Designing a nanobody against 6-carboxy-5,6,7,8-tetrahydropterin synthase

The target is bacterial 6-carboxy-5,6,7,8-tetrahydropterin synthase: MYEIMIETGFSASHQVKGYPGDCAQPHGHNWKVRVYVRADRTNSLGMVIDFRRLKEITCEFTEQLDHKSLNNLPPFDKENPTSENIAKWLYDNLKRKIDTEDYYLWAVEVFETETSRAFYSESE

The starting nanobody, numbered sequentially and not by an antibody scheme: QLQLVESGGGLVQAGGSLRLSCTASGSTLSSGWFRQGPGKEREFVAYIGVSYGSTYYADSVKGRFTISRDNAKNTLYLQMNSLKSEDTAVYYCAAREEEGSGKKVWGKGTRVTVSS

Predicted complex (target, then binder):
């Protein structure tokens, strides 16, 4: 079993509504995104999926978030744009674009800071 | 180091068309267009992948705008048709560098004004 990872990012602000006190003020982050793809075998070139292709697919969705106030974008206009919810949104959208019979999206990580991340996967 | 130069902005009547161009000085991972209207935040318009040509558009421009790329010229295009007054904005070319985590680089912008 093989696993590959790519990393990209976006810059956006968010606010976590319902958080008490001044800590609920809008603030921005340079979000880091990691995308993990798994396969049992490689293709004829020895690859799971081309890293550039995986980055391009990922950027299709991260570009929608970039330079935005996330609270203004569905579904985050109804649910808090937490790192957890962003990771799930990316996972659900990426899954539909990545999966083939040969490889599949395993997980998405979203880093709010260098030391704080959320991880989302439907598998163990 | 990566530099982006936009052109093609101007004044156009509602319902008209314009074509924006952006030339990059080096290799990019992805490229796209953003815009900032009067009193508004900068917003995403369109994206195109450099290698595989995947495209994505903001809902507000789908069916009216077309992004394309000439890889030999390192040039990104935005064909804007059926222009509306709400399309009035400064349009920015943006690209991610191929190295590292894909740092985003911005052009200086080109102004598009749609008159009624």
């Amino acid at each position: 079993m093989y696993e590959i990872m790519i990393e990209t990012g976006f810059s956006a602000s968010h606010q976590v509504k319902g958080y008490p006190g001044d800590c609920a003020q809008p603030h921005g982050h340079n979000w880091k995104v990691r995308v993990y793809v798994r396969a049992d075998r490689t293709n004829s070139l020895g690859m799971v999926i081309d890293f550039r292709r995986l980055k391009e697919i990922t950027c299709e969705f991260t570009e929608q978030l970039d330079h935005k106030s996330l609270n203004n974008l569905p579904p985050f206009d109804k649910e808090n744009p937490t790192s957890e919810n962003i990771a799930k949104w990316l996972y659900d959208n990426l899954k539909r674009k990545i999966d083939t019979e040969d490889y599949y999206l395993w997980a998405v990580e979203v880093f709010e800071t260098e030391t704080s991340r959320a991880f989302y996967s439907e598998s163990e | 180091q990566l530099q982006l130069v936009e052109s093609g902005g101007g004044l156009v009547q509602a319902g008209g068309s314009l074509r924006l161009s952006c030339t990059a000085s080096g290799s990019t991972l992805s490229s796209g267009w953003f815009r900032q209207g009067p009193g508004k935040e900068r917003e995403f318009v369109a994206y195109i992948g450099v290698s595989y040509g995947s495209t994505y558009y903001a809902d507000s421009v789908k069916g009216r705008f077309t992004i394309s790329r000439d890889n030999a010229k390192n040039t990104l295009y935005l064909q804007m048709n059926s222009l509306k007054s709400e399309d009035t904005a400064v349009y920015y070319c943006a690209a991610r560098e191929e190295e590292g985590s894909g740092k985003k680089v911005w052009g200086k912008g080109t102004r598009v004004t749609v008159s009624s």

Every structure and every effect on binding described here is computed, and none is measured.

1. Problem: The binder's R96 forms salt bridges with the target's E63 and D66 and a hydrogen bond to the backbone of its G9. What does R96Y do? Solution: Predicted binding is much weaker, and the starting design remains the running best. The variant cannot be placed reliably on the target. Tyrosine can donate a hydrogen bond but has no positive charge, which this acidic patch probably requires.

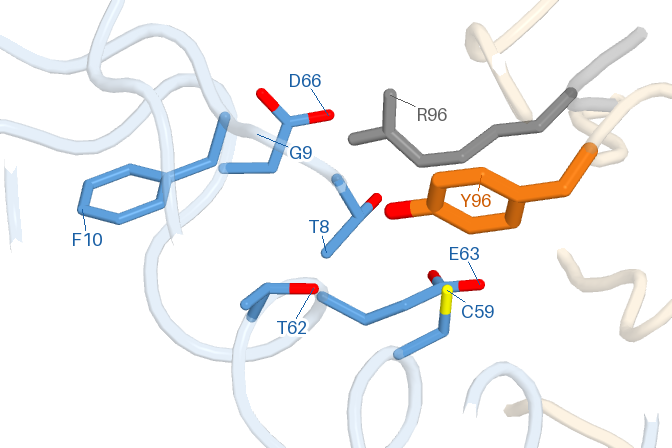
R96Y, with the old side chain in gray, the new one in orange, and target residues including G9, E63 and D66 in blue. The close-ups each come from a single predicted structure, whose polar contacts are dashed; the description keeps to bonds found in a majority of the models.

2. Problem: The binder's S51 hydrogen-bonds to target R52 and, through its backbone, to target E56. How does S51H fare? Solution: It comes out about level in the prediction and is not kept. The histidine rests against target R52 in place of the hydrogen bond, and the backbone bond to E56 persists. One contact seems to make up for the other.

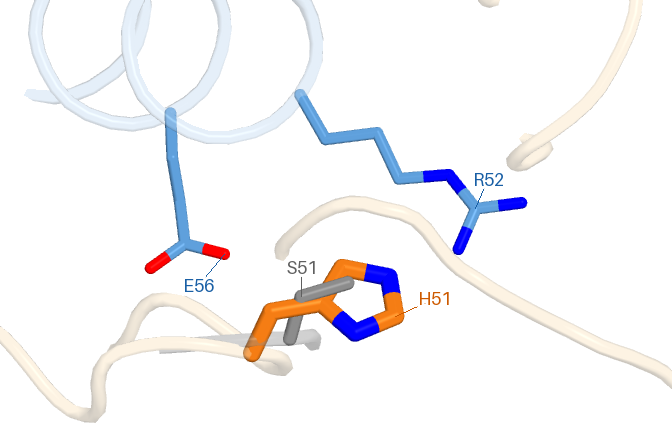
S51H beside target R52 and E56.

3. Problem: The binder's G102 has no steady contact with the target. What follows from G102L? Solution: Predicted binding is stronger, and the variant becomes the running best. The leucine lies against target G9 and F10, and probably helps by burying nonpolar surface that glycine cannot reach. Elsewhere, binder E41 gains a salt bridge with target K68, binder S54 gains a backbone hydrogen bond to target E56, and binder E99 comes close to that same acid. Binder L29 leaves target K55, while binder Y47 and R96 lose their hydrogen bonds to the target's backbone.

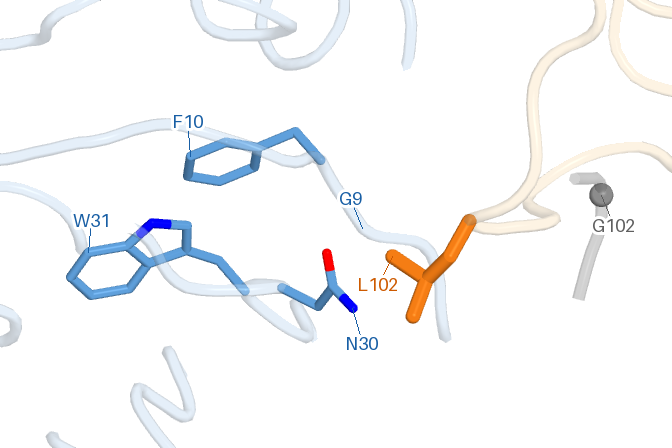
G102L with target G9, F10, N30 and W31.

4. Problem: The binder's Y52 lies against target D50, R53 and E56, hydrogen-bonding to D50 and, through its backbone, to E56. What is the effect of Y52N? Solution: The variant falls far behind in the prediction and is dropped. No dependable bound arrangement emerges. Asparagine is polar too, but it is probably too short to reach target D50 and cannot replace the broad packing surface of the ring.

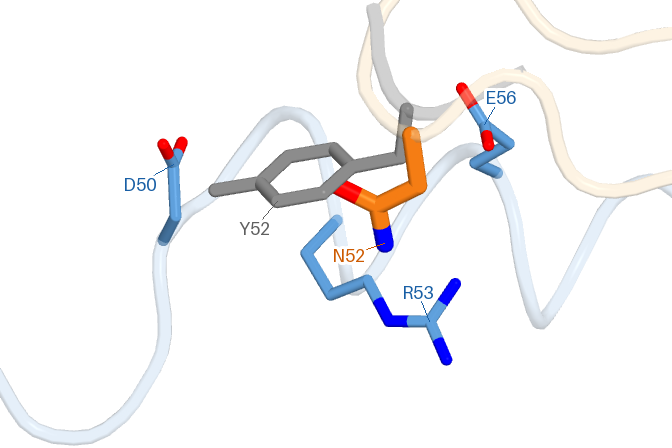
Y52N with target D50, R53 and E56.

5. Problem: The binder's S30 makes no lasting contact with the target. How does S30V compare with the running best? Solution: Predicted binding is about the same, so serine stays. Valine finds no partner either, which likely explains the result. Binder L102 picks up a contact with target N30, without evident benefit.

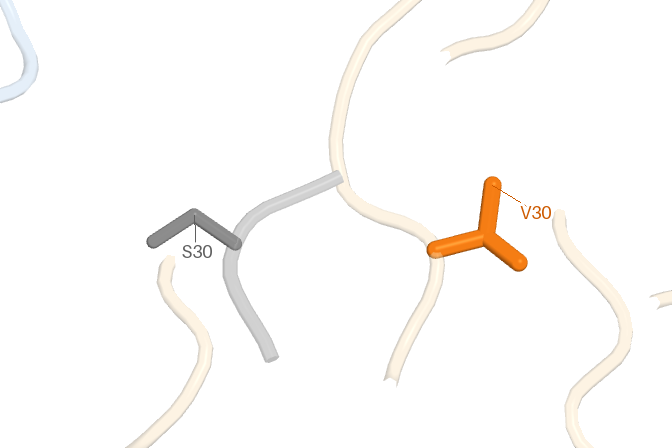
S30V, with no target residue near enough to draw.

6. Problem: The binder's E99 rests against target K55 and sits near the like charge of target E56. What happens with E99R? Solution: The variant is expected to be a much weaker binder and is set aside. Its position on the target is uncertain, leaving no new contacts to inspect. Reversing the charge should ease repulsion from target E56, but it may also push a long, positive side chain against target K55.

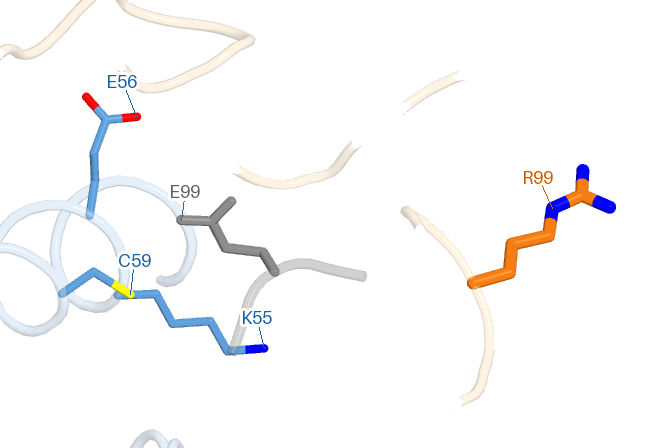
E99R near target K55, E56 and C59.

7. Problem: The binder's T28 has no regular partner on the target. What does T28A do? Solution: Predicted binding is essentially unchanged, and the running best stands. Alanine also stays clear of the target, so the threonine's hydroxyl and branching appear to matter little to this interface.

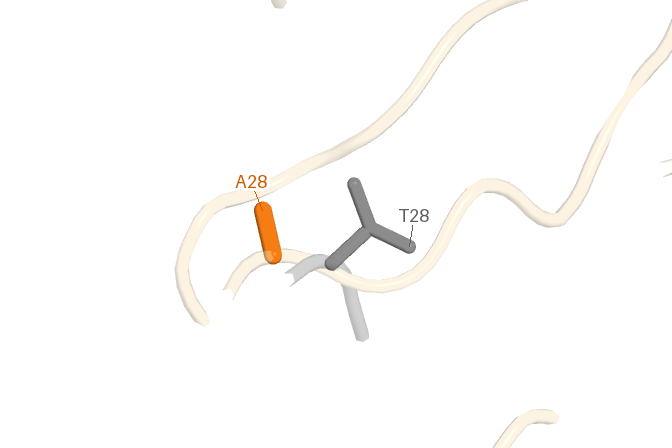
T28A, with no target residue within drawing range.

8. Problem: The binder's K104 forms salt bridges with target E63 and D66. How does K104Y turn out? Solution: It comes out far behind in the prediction, and lysine is retained. The modelling yields no trustworthy complex. The likely cause is the loss of a positive charge facing these acids, although the bulky ring could also fit poorly.

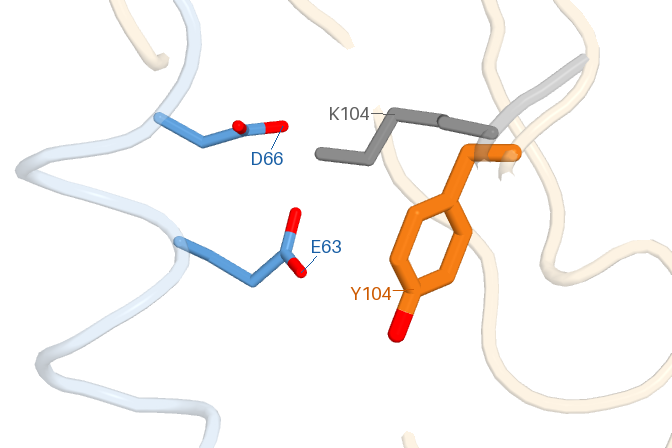
K104Y beside target E63 and D66.

9. Problem: With binder K104 still paired with target E63 and D66, what does K104M do? Solution: Predicted binding is again much weaker, and the mutation is discarded. This variant also lacks a well-defined placement. Methionine is flexible and close to lysine in size, so the missing charge explains the methionine and tyrosine results together better than bulk does.

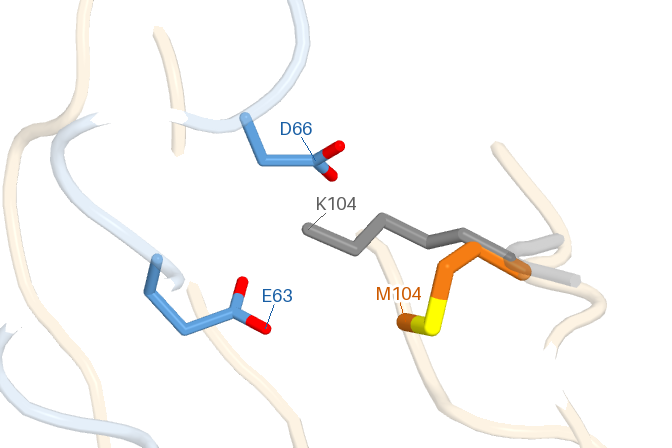
K104M beside target E63 and D66.

10. Problem: The binder's S31 does not touch the target consistently. What comes of S31M? Solution: The variant is about level in the prediction and is not carried forward. Methionine makes no steady contact of its own. Binder L29 returns to target K55, and binder Y47 and R96 regain hydrogen bonds to the backbone of target E56 and G9, respectively. Meanwhile binder E41 parts from target K68, and binder S54 loses its backbone bond to target E56. These shifts may roughly cancel.

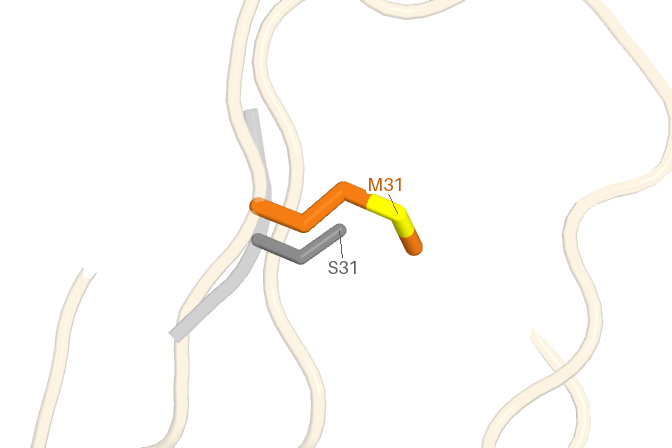
S31M, with no target residue close enough to show.

11. Problem: In the running best, which carries G102L, binder R96 forms salt bridges with target E63 and D66. What does R96Y do in this setting? Solution: The variant is expected to be a far weaker binder, so arginine stays. Once more, no reliable binding geometry is found. The arginine has no hydrogen bond to target G9 to lose here, which points to the salt bridges as its main contribution.

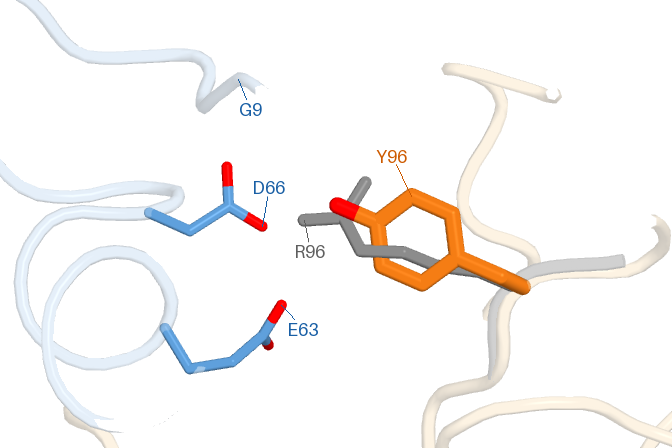
R96Y with target G9, E63 and D66.

12. Problem: The binder's S51 now leans on target R52 and keeps its backbone hydrogen bond to target E56. What is the result of S51E? Solution: Predicted binding is weaker, and the variant is not kept. Glutamate preserves those contacts but forms no salt bridge with target R52. Binder S54 loses its backbone bond to target E56, while binder L102 gains contact with target N30. Since the larger histidine is tolerated here, the trouble is probably a negative charge near target D50 and E56.

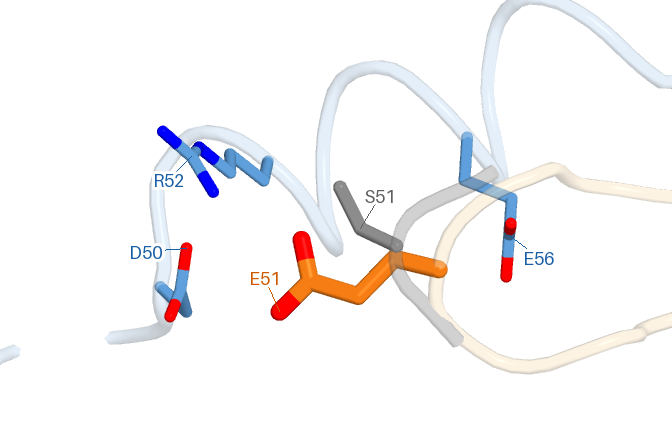
S51E among target D50, R52 and E56.

13. Problem: The binder's R96 still pairs with target E63 and D66. How does R96P fare? Solution: It lands far behind in the prediction and is rejected. The variant has no convincing position on the target. Proline may distort the backbone at the base of this binder loop, but the simplest explanation is that, like tyrosine, it removes the positive charge.

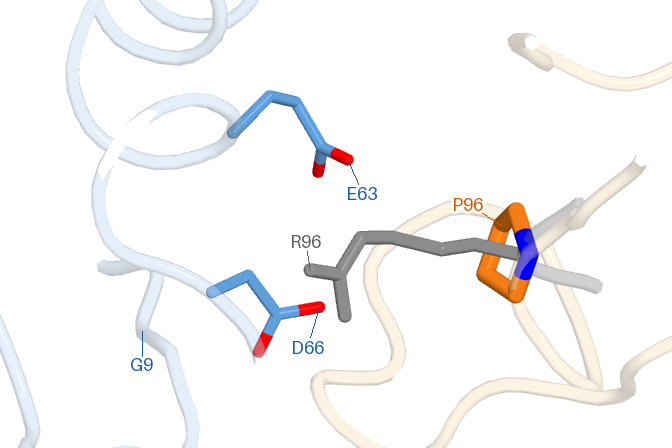
R96P with target G9, E63 and D66.

14. Problem: The binder's E99 touches target K55 and lies close to the negative charge of target E56. What does E99I do? Solution: The variant is expected to be a weaker binder, and glutamate stays. Isoleucine still touches target K55, and the like-charge pairing is gone, so the contacts alone do not explain the loss. Glutamate may offer a longer-range attraction to target K55 and R52, which would fit a neutral residue costing less than arginine does.

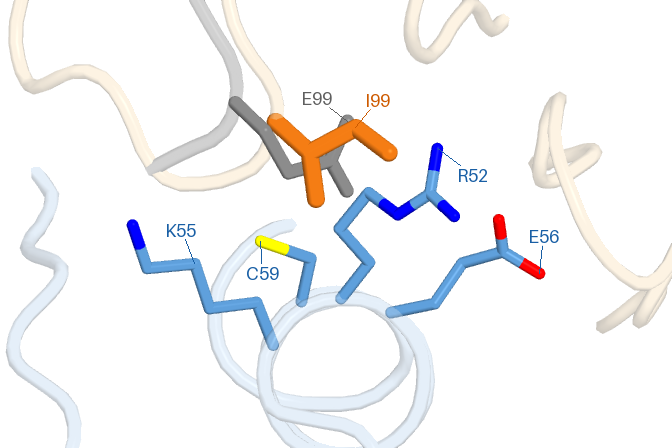
E99I with target R52, K55, E56 and C59.

15. Problem: The binder's G100 makes a backbone hydrogen bond to target T8. What happens with G100N? Solution: The variant comes out ahead in the prediction and becomes the running best, carrying G100N along with G102L. Asparagine hydrogen-bonds to target K55 instead, and its amide oxygen is a natural acceptor for a lysine. Binder Y52 adds contact with target R52, binder Y56 bonds to the backbone of target E56, and binder L102 meets target T8. Binder R96 loses its salt bridge to target D66, but binder E99 is no longer close to target E56. The new bond and this resettling probably both contribute.

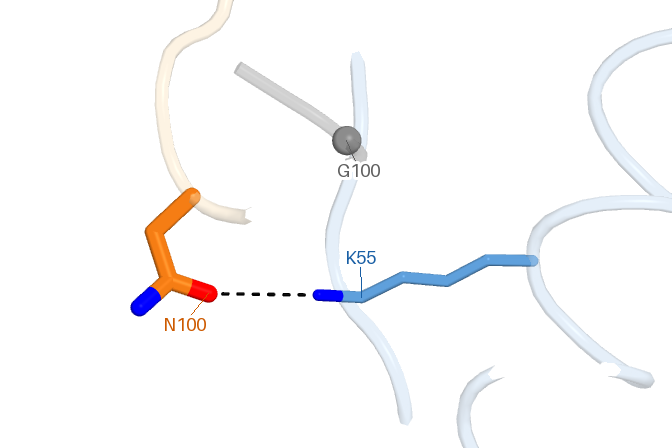
G100N beside target K55.

16. Problem: The binder's K103 has no persistent contact with the target. What is the effect of K103R? Solution: Predicted binding is stronger, and K103R joins G100N and G102L in the running best. Arginine keeps the positive charge and likewise has no steady partner on the target. The contacts do not explain this gain.

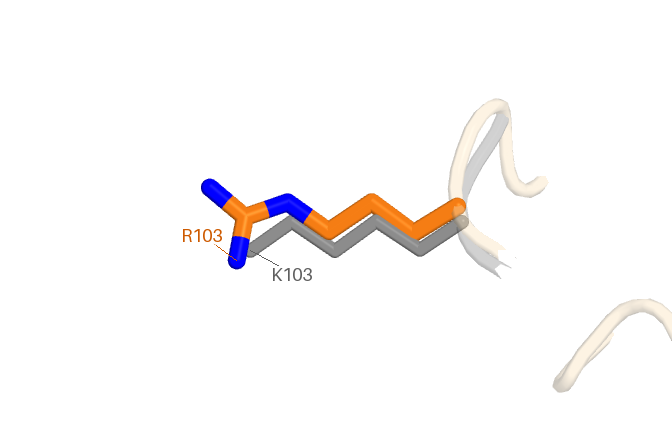
K103R, with no target residue near enough to appear.

17. Problem: The binder's Y56 lies against target E56 and E60 and hydrogen-bonds to the backbone of E56. How does Y56N compare? Solution: Predicted binding is much weaker, so tyrosine is retained. Asparagine touches target E60 and bonds to its backbone, but gives up target E56. Binder Y47, V50 and L102 gain contacts with target E60, E56 and G9, respectively, while binder F34, S51 and L102 lose theirs with target D66, R52 and T8. The ring probably spans a turn of the target's helix and steadies the wider interface in a way that a small amide cannot.

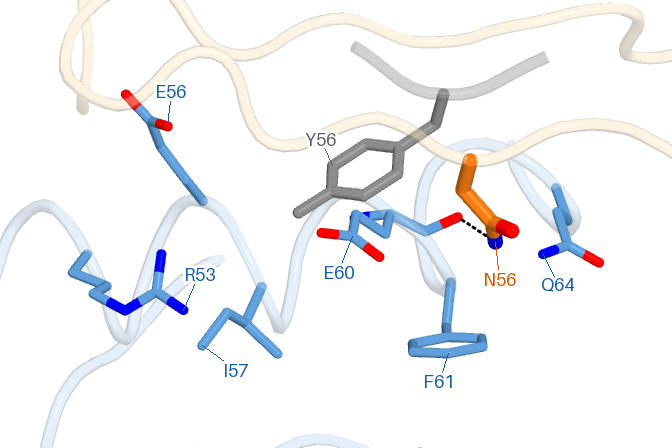
Y56N with target residues including E56, I57, E60 and Q64.

18. Problem: In the running best, binder E99 only grazes target R52 and K55. What does E99R do now? Solution: It comes out far behind in the prediction and is dropped. No credible complex is obtained. Those target neighbours are positively charged, so repulsion is again a plausible cause. Charge can matter even where direct contact is slight.

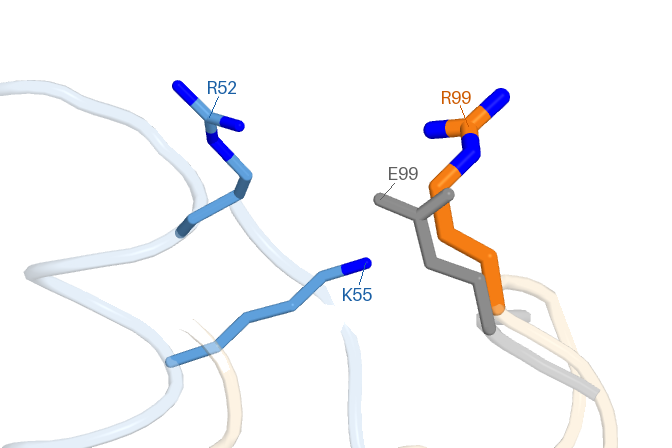
E99R near target R52 and K55.

19. Problem: The binder's N100 hydrogen-bonds to target K55. What follows from N100G, which restores the original residue with K103R now present? Solution: The variant is expected to be a much weaker binder, and asparagine stays. Glycine merely brushes target E7, T8, G9 and K55, and binder E99 is again near the like charge of target E56. Binder L102 gains contact with target G9, but binder F34, Y52 and S54 lose their packing against target D66, R52 and E56, respectively. This supports the inference that the asparagine holds its loop in a position that suits the rest of the interface.

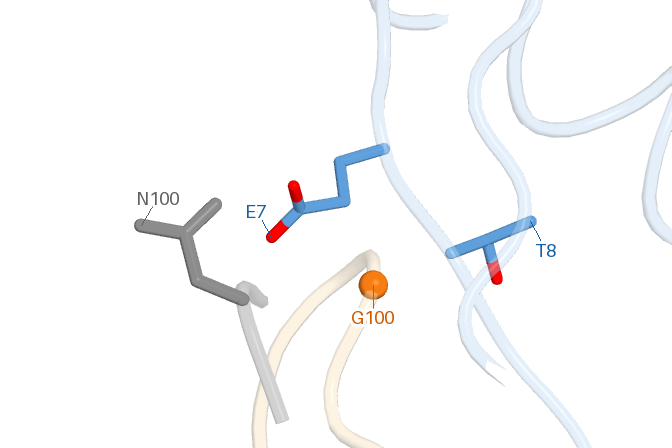
N100G with target E7 and T8.

The best design overall carries G100N, G102L and K103R. Its predicted binding is much stronger than that of the starting design, and its interface is modelled with confidence.

Its sequence is: QLQLVESGGGLVQAGGSLRLSCTASGSTLSSGWFRQGPGKEREFVAYIGVSYGSTYYADSVKGRFTISRDNAKNTLYLQMNSLKSEDTAVYYCAAREEENSLRKVWGKGTRVTVSS

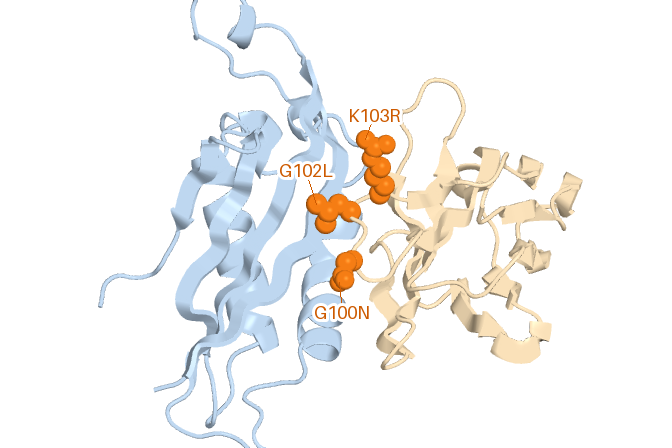
The whole final complex, with the target in pale blue, the binder in pale orange, and the side chains that differ from the start as orange spheres.

The predictions favor a binder that meets the target's acidic E63 and D66 with positive side chains at positions 96 and 104. In the final model, binder K104 pairs with E63 and D66, while binder R96 pairs with E63 and bonds to the backbone of target G9. They also favor tyrosine at binder positions 52 and 56, where a ring can pack and a hydroxyl can bond along the target's stretch from D50 to E60. Binder position 100 is best served by a hydrogen-bonding side chain, here asparagine, facing target K55. Position 102 benefits from a nonpolar one, here leucine, which ends up against target T8 and K32. Arginine is preferred to lysine at binder position 103, for no visible reason.

Binder F34, E41, F44, Y47, S54 and W106 complete the modelled interface, though no variant tests them, and the mutations tried at binder positions 28, 30 and 31 make little difference. On the binder, the predictions argue against removing the charge at 96 or 104, shrinking either tyrosine at 52 or 56 to asparagine, returning to glycine at 100, or placing an acid at 51. They also favor keeping glutamate at 99, where isoleucine weakens predicted binding and arginine weakens it far more.